# Editing an antibody Fv against a Herbidospora ATPase

The target is an ATPase from Herbidospora, possibly just one domain of it.

Target sequence: MAFPDRIERTVHIGRPQEQVWAAITTAEGLGTWFGEAAEGEVKVGGTVELSWQSGDTARLRVERLDPQSVFAYSWHIYGLPESDPRRTYVEFTLTPDAEGTSLTVVETGFAQLDHDEHAKAFDGNTRGWKHELDELVAYVHG

The site is largely helical, including a charged stretch from Ala119 to Tyr139 and aromatic residues such as Phe34 and Trp129, with neighbouring strands and loops.

Starting Fv: VH: EVQLVESGGGVVQPGRSLRLSCAASGFTFEPKDMHWVRQAPGRGLEWVAVIRRVGNRKHYVDSVKGRFTISRDNSKNTLYLQMNSLRAEDTAVYFCASQSSGFTGYIDYWGQGTLVTVSS VL: DIQMTQSPSSLSASVGDRVTITCRASQSVDLYFNWYQQKPGKAPNLLIFAIRYLQSGVPSRFSGSGSGTEFTLTISSLQPEDFAAYYCLQDDSYPYTFGQGTRLEIK

Predicted starting complex, target first:
């Protein structure tokens, strides 16, 4: 049985593409809607560290940065030990539409996991993207 | 250790107001989203309201819209529920609850509740 | 609003029994479905999140299954401490809604 490799979710944001881009590609934005704080540089090959007051952290390694169009990074997989080297790849794509910006997030790489690891990571991140994209929409609308 | 403690419950007449508080104690933290959930005596759980971390966005169950206001003061680690125009059907134990931190969240920490009784 | 309907509303069972509680949503809630346990006079405790994943500290005799609109909580061999009320919750859409509860009593 083949396990899904890919999560995809699209939201509409009633704001110009440049505002949406700033929200996903600045430490201020990422440290507000995504984490509770963020440190580091959003540039290809750079690392952004998200943190929460719980002590949890996430390290985003920036893989692609096509201005106002595509932002992509890789990160640790939910449910695996912190020492596990496996990563998933997350890509945000912005497309203008009639009333603002369509933002699509795609996360791939879940097929590298075995059954139990896959179920937890895939289901967990599916829930997470719904929640966090709602936060992003709220953040951009201010 | 994280602890949520509700206070401000009591007996009030219909039409009156109460303000509930929920304070975090023990180890200090700022929860991601905060909720109020109530339970009428001998009845089931009913979600009442949320205040979300980003933008302090608020959502309510329809039966309390316009009467209840959820708010918080993050500098005091305290959640509030202002309950105006109280009705007999608002009689319940009111729990505050937090949504877990991190990417995949769910309601997991609960206070012990505070009883609100609305009777004439 | 998404209505969550649990069955049965109450259930009498003996220690060692296998117990099944179901919850039906009025529309798909996808993965945004959780189970809570509440003992008399206490706050609810999360048992299962995202349909099937046990919260830390929850015994392996609890399991969850289902998809879309129909979900099941199973206790494989009932223990004395499992006599409690059980609630499903959808956290897909505001307002969040609980099922009406299932009261599990000792026979």
């Amino acid at each position: 049985m083949a396990f899904p490799d890919r999560i995809e979710r699209t939201v509409h944001i009633g704001r110009p593409q440049e505002q949406v881009w700033a929200a996903i590609t600045t430490a201020e934005g990422l440290g507000t809607w995504f984490g509770e704080a963020a440190e580091g540089e959003v540039k290809v090959g750079g690392t952004v560290e998200l943190s929460w007051q719980s002590g949890d952290t996430a390290r985003l390694r920036v893989e692609r940065l096509d201005p106002q169009s595509v932002f992509a990074y890789s990160w640790h997989i939910y449910g695996l030990p912190e020492s596990d080297p496996r990563r998933t790849y997350v890509e945000f794509t912005l497309t203008p539409d009639a009333e603002g910006t369509s933002l699509t997030v795609v996360e791939t790489g879940f097929a590298q996991l075995d059954h139990d690891e896959h179920a937890k990571a895939f289901d967990g991140n599916t829930r997470g993207w719904k929640h966090e994209l709602d936060e992003l929409v709220a953040y951009v609308h201010g | 250790e994280v602890q949520l403690v509700e206070s401000g419950g009591g007996v009030v007449q219909p039409g009156r107001s109460l303000r509930l508080s929920c304070a975090a104690s023990g180890f200090t933290f700022e929860p991601k989203d905060m909720h109020w959930v109530r339970q009428a005596p001998g009845r089931g759980l009913e979600w009442v309201a949320v205040i979300r971390r980003v933008g302090n966005r608020k959502h309510y169950v329809d039966s309390v819209k316009g009467r209840f206001t959820i708010s918080r003061d993050n500098s005091k680690n305290t959640l509030y529920l202002q309950m105006n125009s109280l009705r007999a059907e608002d009689t319940a134990v009111y729990f505050c609850a937090s949504q877990s931190s991190g990417f995949t969240g769910y309601i997991d920490y609960w206070g012990q509740g505070t009883l609100v009784t609305v009777s004439s | 609003d998404i209505q969550m309907t649990q069955s049965p509303s109450s259930l009498s069972a003996s220690v060692g029994d296998r117990v099944t509680i179901t919850c039906r949503a009025s529309q798909s809630v996808d993965l945004y479905f959780n189970w809570y346990q509440q003992k008399p006079g206490k706050a609810p405790n999360l048992l299962i999140f995202a349909i099937r994943y046990l919260q830390s500290g929850v015994p392996s005799r609890f399991s969850g299954s289902g998809s879309g609109t129909e979900f099941t909580l199973t206790i494989s061999s009932l223990q004395p401490e499992d006599f409690a009320a059980y609630y499903c919750l959808q956290d897909d859409s505001y307002p969040y809604t609980f099922g009406q509860g299932t009261r599990l009593e000792i026979k």

All structures and binding outcomes here are computed, and none has been tested experimentally. Numbering runs sequentially along each chain. Binder residues carry VH or VL; all others are the target's. Each trial edits the incumbent, the best design so far.

## Trial 1: VH valine 54 to histidine, VL tyrosine 53 to alanine

Problem: Is predicted binding preserved, improved or reduced following these edits?

Solution: Reduced. In CDR-H2, VH Val54 rests against Glu135, Ala138 and Tyr139; histidine hydrogen-bonds to Glu135 and the Thr32 backbone but leaves Ala138 and Tyr139. In CDR-L2, alanine gives up VL Tyr53's contacts with Ala119, Lys120 and Asp123. CDR-L1 also loses hydrogen bonds, so the cause is not isolated.

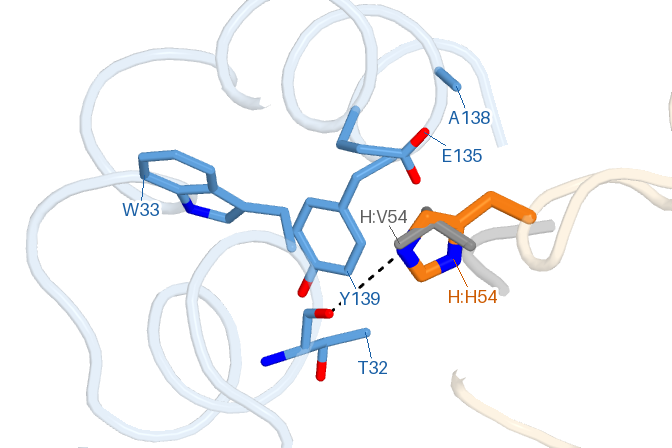
VH valine 54 to histidine near Thr32, Glu135 and Tyr139, with the old side chain gray, the new orange and target residues blue. The close-ups each come from a single predicted structure, whose polar contacts are dashed; the text goes by what most predictions agree on, which may be fewer bonds.

## Trial 2: VH arginine 53 to lysine, VL tyrosine 32 to glutamate

Problem: Does this pair improve predicted binding, or is it a liability?

Solution: Neither; it's neutral, and the incumbent stays. VH Lys53 trades arginine's hydrogen bond to the Thr32 backbone for a salt bridge with Glu132. VL Glu32, in CDR-L1, gives up Thr126 and Lys130 but pairs with Arg127. The new charge pairs may offset the losses.

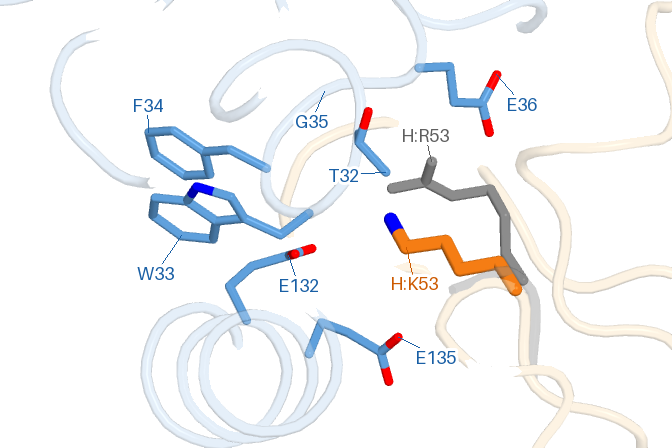
VH arginine 53 to lysine near Thr32, Glu132 and Glu135.

## Trial 3: VH valine 54 to proline, VH threonine 104 to arginine

Problem: Are these edits likely to strengthen binding?

Solution: No, they probably weaken it greatly. The model cannot place the Fv reliably, so new contacts are unknown. Proline could distort CDR-H2, while arginine, replacing a CDR-H3 threonine that lies against Gly124, could repel nearby Arg127.

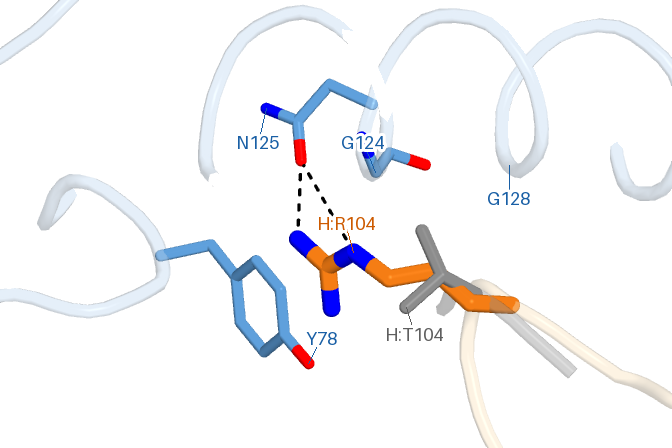
VH threonine 104 to arginine near Gly124 and Asn125.

## Trial 4: VL phenylalanine 49 to leucine, VL tyrosine 53 to glycine

Problem: Should I expect these edits to leave binding intact, or change it?

Solution: Leave it intact, by prediction; the incumbent stands. Framework position VL 49 only grazes the target, at Tyr78 before and Arg127 after. Glycine drops all of VL Tyr53's contacts, suggesting they are dispensable and that trial 1's loss owes more to VH His54.

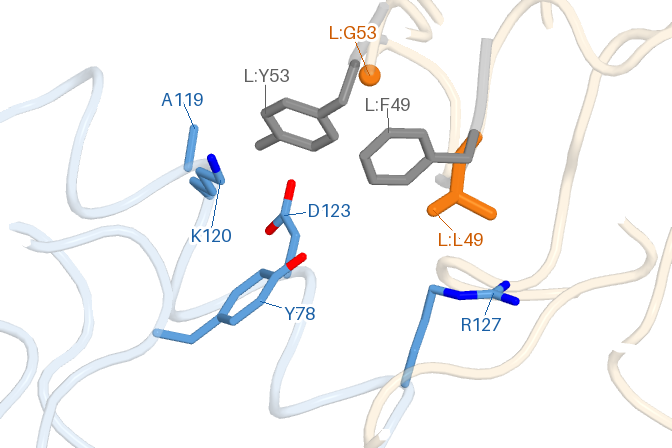
VL phenylalanine 49 to leucine and tyrosine 53 to glycine near Tyr78, Asp123 and Arg127.

## Trial 5: VH threonine 28 to isoleucine, VH threonine 104 to aspartate

Problem: How does predicted affinity change with these edits?

Solution: It rises, and both are carried forward. VH Asp104 exchanges threonine's Gly124 contact for a salt bridge with Arg127, a natural partner for an acid. In CDR-H1, previously unengaged VH 28 now meets Gln53 through packing and a backbone hydrogen bond. Either edit could contribute.

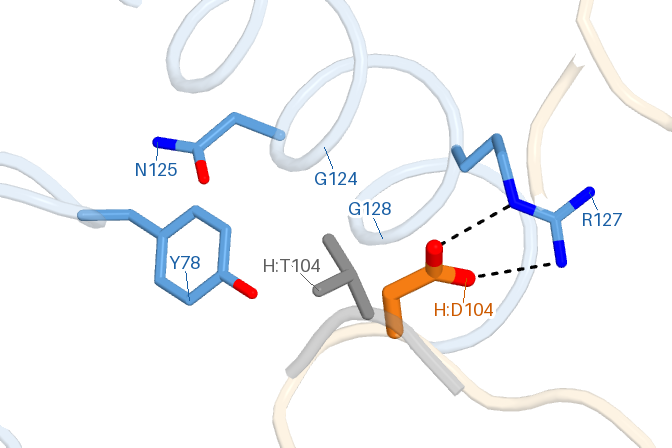
VH threonine 104 to aspartate near Gly124 and Arg127.

## Trial 6: VH aspartate 33 to glutamine, VL tyrosine 32 to valine

Problem: Does this pair preserve, improve or reduce predicted binding?

Solution: It reduces it sharply. Glutamine removes a like-charge pairing with Glu135 but hardly reaches that residue. VL Val32 keeps Arg127 and Lys130 while losing tyrosine's hydrogen bond to Thr126. Elsewhere, a salt bridge from VH Arg53 to Glu135 disappears. These changes do not readily explain so large a drop.

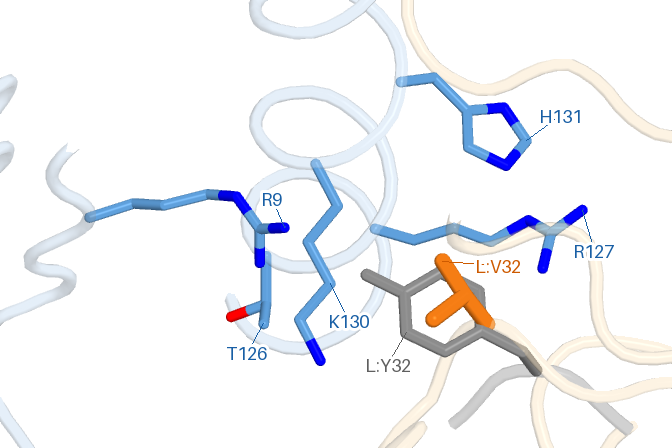
VL tyrosine 32 to valine near Thr126, Arg127 and Lys130.

## Trial 7: VH phenylalanine 103 to glutamine, VL tyrosine 53 to methionine

Problem: Do these edits improve modelled binding, or are they a liability?

Solution: They're a severe liability. No dependable binding arrangement emerges. VH Phe103, in CDR-H3, normally nestles among Phe34, Trp75, Asn125, Gly128, Trp129 and Glu132. Since VL Tyr53 appears dispensable, the likelier cause is polar glutamine replacing a ring in this aromatic pocket.

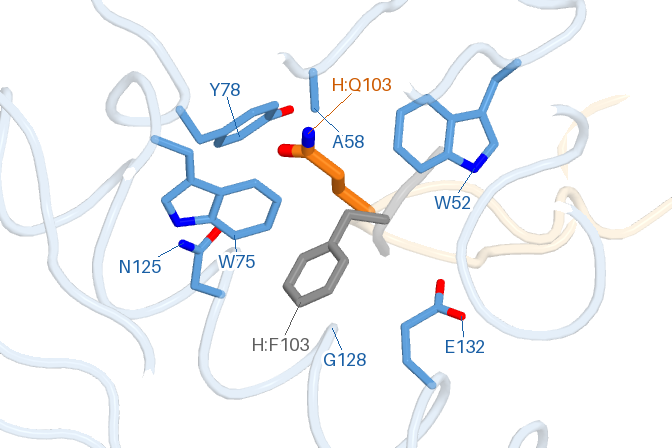
VH phenylalanine 103 to glutamine near Trp75, Asn125 and Glu132.

## Trial 8: VH glycine 55 to asparagine, VL tyrosine 32 to phenylalanine

Problem: Is this pair likely to strengthen binding?

Solution: Yes, likely, and both edits join the incumbent. VH Asn55 hydrogen-bonds to the Ala138 backbone, where glycine made no lasting contact. VL Phe32 loses the Thr126 hydrogen bond but stays against Arg127 and Lys130, whose long side chains suit a ring. That bond thus seems unnecessary, though neither edit is isolated.

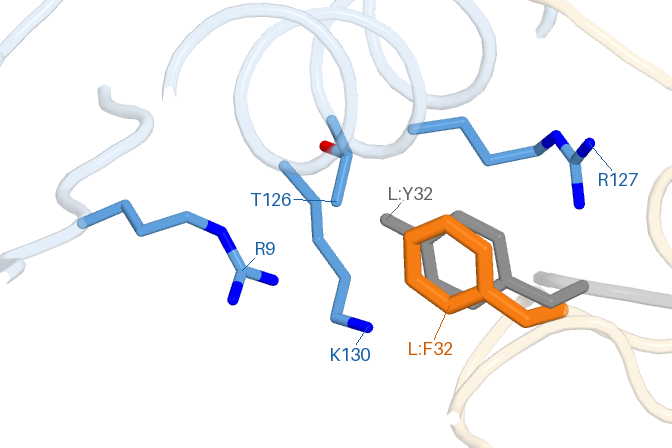
VL tyrosine 32 to phenylalanine near Thr126, Arg127 and Lys130.

## Trial 9: VH aspartate 104 to glutamine, VH tyrosine 106 to phenylalanine

Problem: Should I expect binding to stay intact, or change?

Solution: Expect a change for the worse. VH Gln104 touches Tyr78 and Gly124 and hydrogen-bonds to Asn125, but abandons the Arg127 salt bridge. VH 106 only brushes Arg127 with either ring, so the lost charge is the more plausible cause.

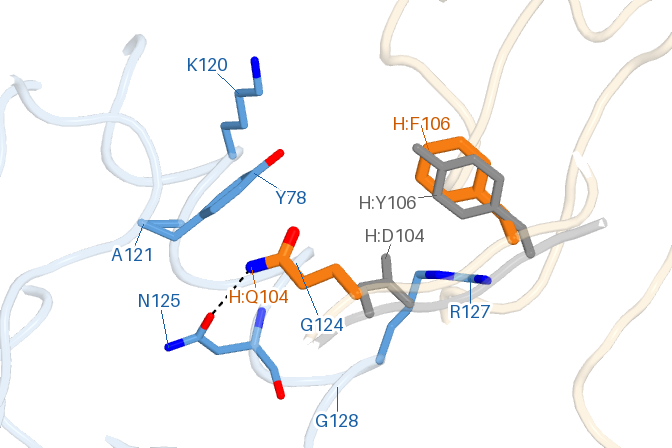
VH aspartate 104 to glutamine and tyrosine 106 to phenylalanine near Asn125 and Arg127.

## Trial 10: VH aspartate 33 to arginine, VH valine 54 to threonine

Problem: What happens to predicted affinity?

Solution: It falls. VH Arg33 turns like-charge proximity to Glu135 into a salt bridge and bonds to the His131 backbone. VH Thr54 hydrogen-bonds to Glu135 while retaining Ala138 and Tyr139. VL Asp92 loses a salt bridge to Lys130, but the otherwise attractive contacts leave the decline largely unexplained.

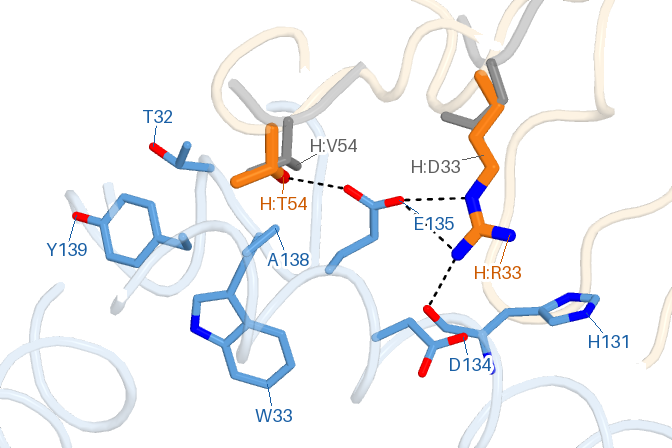
VH aspartate 33 to arginine and valine 54 to threonine near His131, Glu135 and Tyr139.

## Trial 11: VH tyrosine 106 to leucine, VL phenylalanine 33 to tyrosine

Problem: Is computed binding preserved, improved or reduced?

Solution: Preserved, and the incumbent remains. Both positions merely skim Arg127 before and after. The tolerance at VH 106 supports attributing trial 9's decline to VH Gln104.

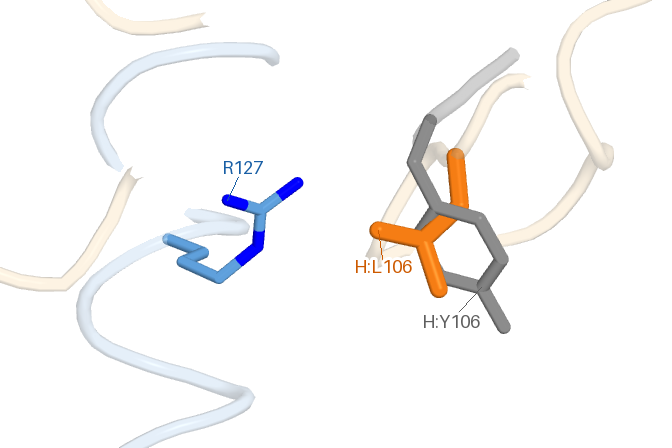
VH tyrosine 106 to leucine near Arg127.

## Trial 12: VH phenylalanine 103 to tyrosine, VL phenylalanine 32 to aspartate

Problem: Is this pair predicted to help binding, or to be a liability?

Solution: It's a liability. VH Tyr103 stays in the pocket, now hydrogen-bonding to Trp129. VL Asp32 replaces ring packing with salt bridges to Arg127 and Lys130, while VL Leu31 loses its backbone bond to Arg127. Burying a hydroxyl may be costly, but either edit could be responsible.

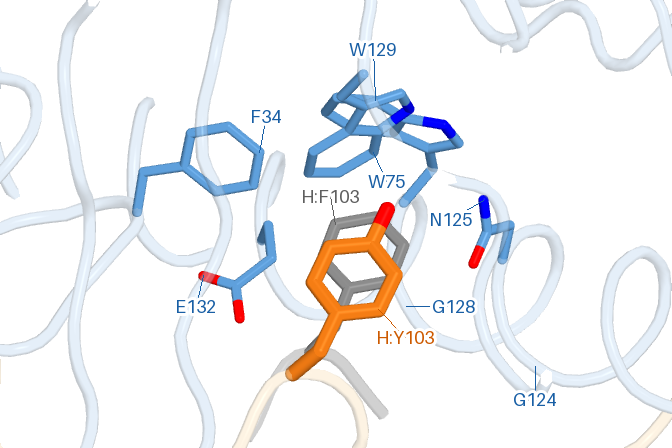
VH phenylalanine 103 to tyrosine near Phe34, Trp75 and Trp129.

## Trial 13: VH arginine 53 to tyrosine, VL serine 93 to tyrosine

Problem: Are these edits likely to tighten binding?

Solution: No, they probably weaken it substantially. VH Arg53 hydrogen-bonds to the backbone of Thr32 and Trp33, whereas tyrosine only grazes Gly35. VL 93, in CDR-L3, stays marginal to Lys130. Losing the positive side chain seems the main cost, since lysine was tolerated.

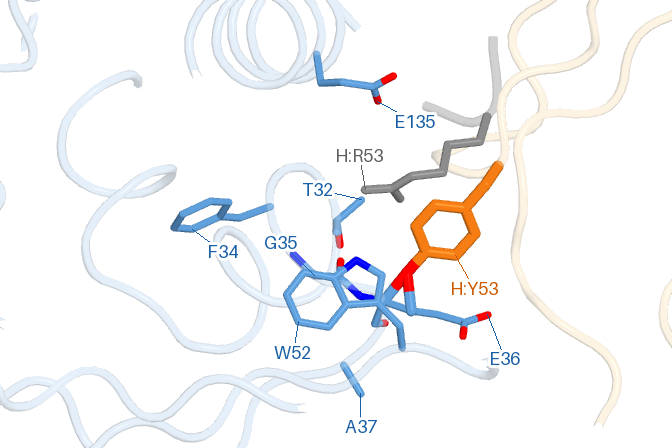
VH arginine 53 to tyrosine near Thr32, Gly35 and Glu135.

## Trial 14: VH proline 31 to histidine, VH lysine 32 to isoleucine

Problem: Should I expect these edits to preserve binding, or change it?

Solution: Expect a change for the better; both are kept. Neither original CDR-H1 residue engages the target consistently. VH His31 now hydrogen-bonds to Glu36, and VH Ile32 leans against Gln53. VH Ser101 and VH Gly102 gain backbone-mediated bonds to Ser54 and Trp52, respectively. The broader footprint plausibly explains the gain.

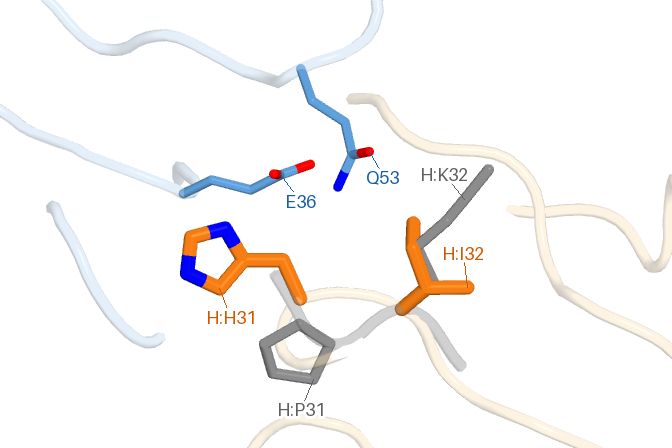
VH proline 31 to histidine and lysine 32 to isoleucine near Glu36 and Gln53.

## Trial 15: VH phenylalanine 27 to leucine, VH arginine 53 to glycine

Problem: How does predicted affinity respond?

Solution: It falls steeply. VH 27 remains peripheral to Gln53. Glycine forfeits VH Arg53's backbone bonds to Thr32, Trp33 and Gly35 and its Glu135 salt bridge, and VH His31 loses its bond to Glu36. As in trial 13, removing arginine is the likely cause.

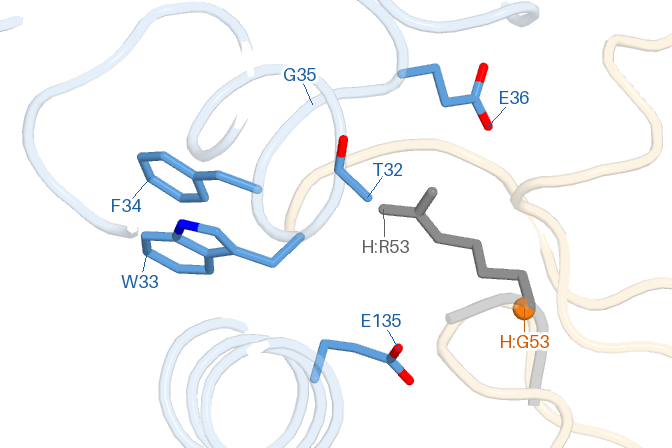
VH arginine 53 to glycine near Thr32, Trp33, Gly35 and Glu135.

## What this target wants from a binder

The overall best is the trial 14 design, with a confidently modelled interface and far better predicted binding than the start. It combines VH Ile28, His31, Ile32, Asn55 and Asp104 with VL Phe32.

Final Fv: VH: EVQLVESGGGVVQPGRSLRLSCAASGFIFEHIDMHWVRQAPGRGLEWVAVIRRVNNRKHYVDSVKGRFTISRDNSKNTLYLQMNSLRAEDTAVYFCASQSSGFDGYIDYWGQGTLVTVSS VL: DIQMTQSPSSLSASVGDRVTITCRASQSVDLFFNWYQQKPGKAPNLLIFAIRYLQSGVPSRFSGSGSGTEFTLTISSLQPEDFAAYYCLQDDSYPYTFGQGTRLEIK

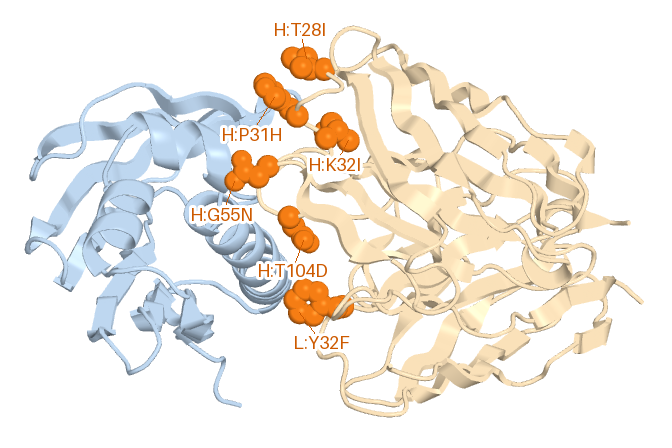
The final complex, target pale blue and binder pale orange, with side chains that differ from the start as orange spheres.

Because edits come in pairs, individual preferences are inferences. The predictions favor phenylalanine at VH 103 in the aromatic pocket, a positive side chain at VH 53 near Thr32 and Glu135, and aspartate at VH 104, which joins VL Asp91 in pairing with Arg127.

Around that core, they favor a ring at VL 32 against Arg127 and Lys130, valine and asparagine at VH 54 and 55 by Ala138, isoleucines at VH 28 and 32 against Gln53, and histidine at VH 31 for Glu36. VL 49, VL 53 and VH 106 appear more forgiving.

They disfavor added polarity at VH 103 and removing the charge at VH 53 or 104. Replacements of VH Asp33 or VH Val54 appear only in poorer designs, even when they add salt bridges or hydrogen bonds.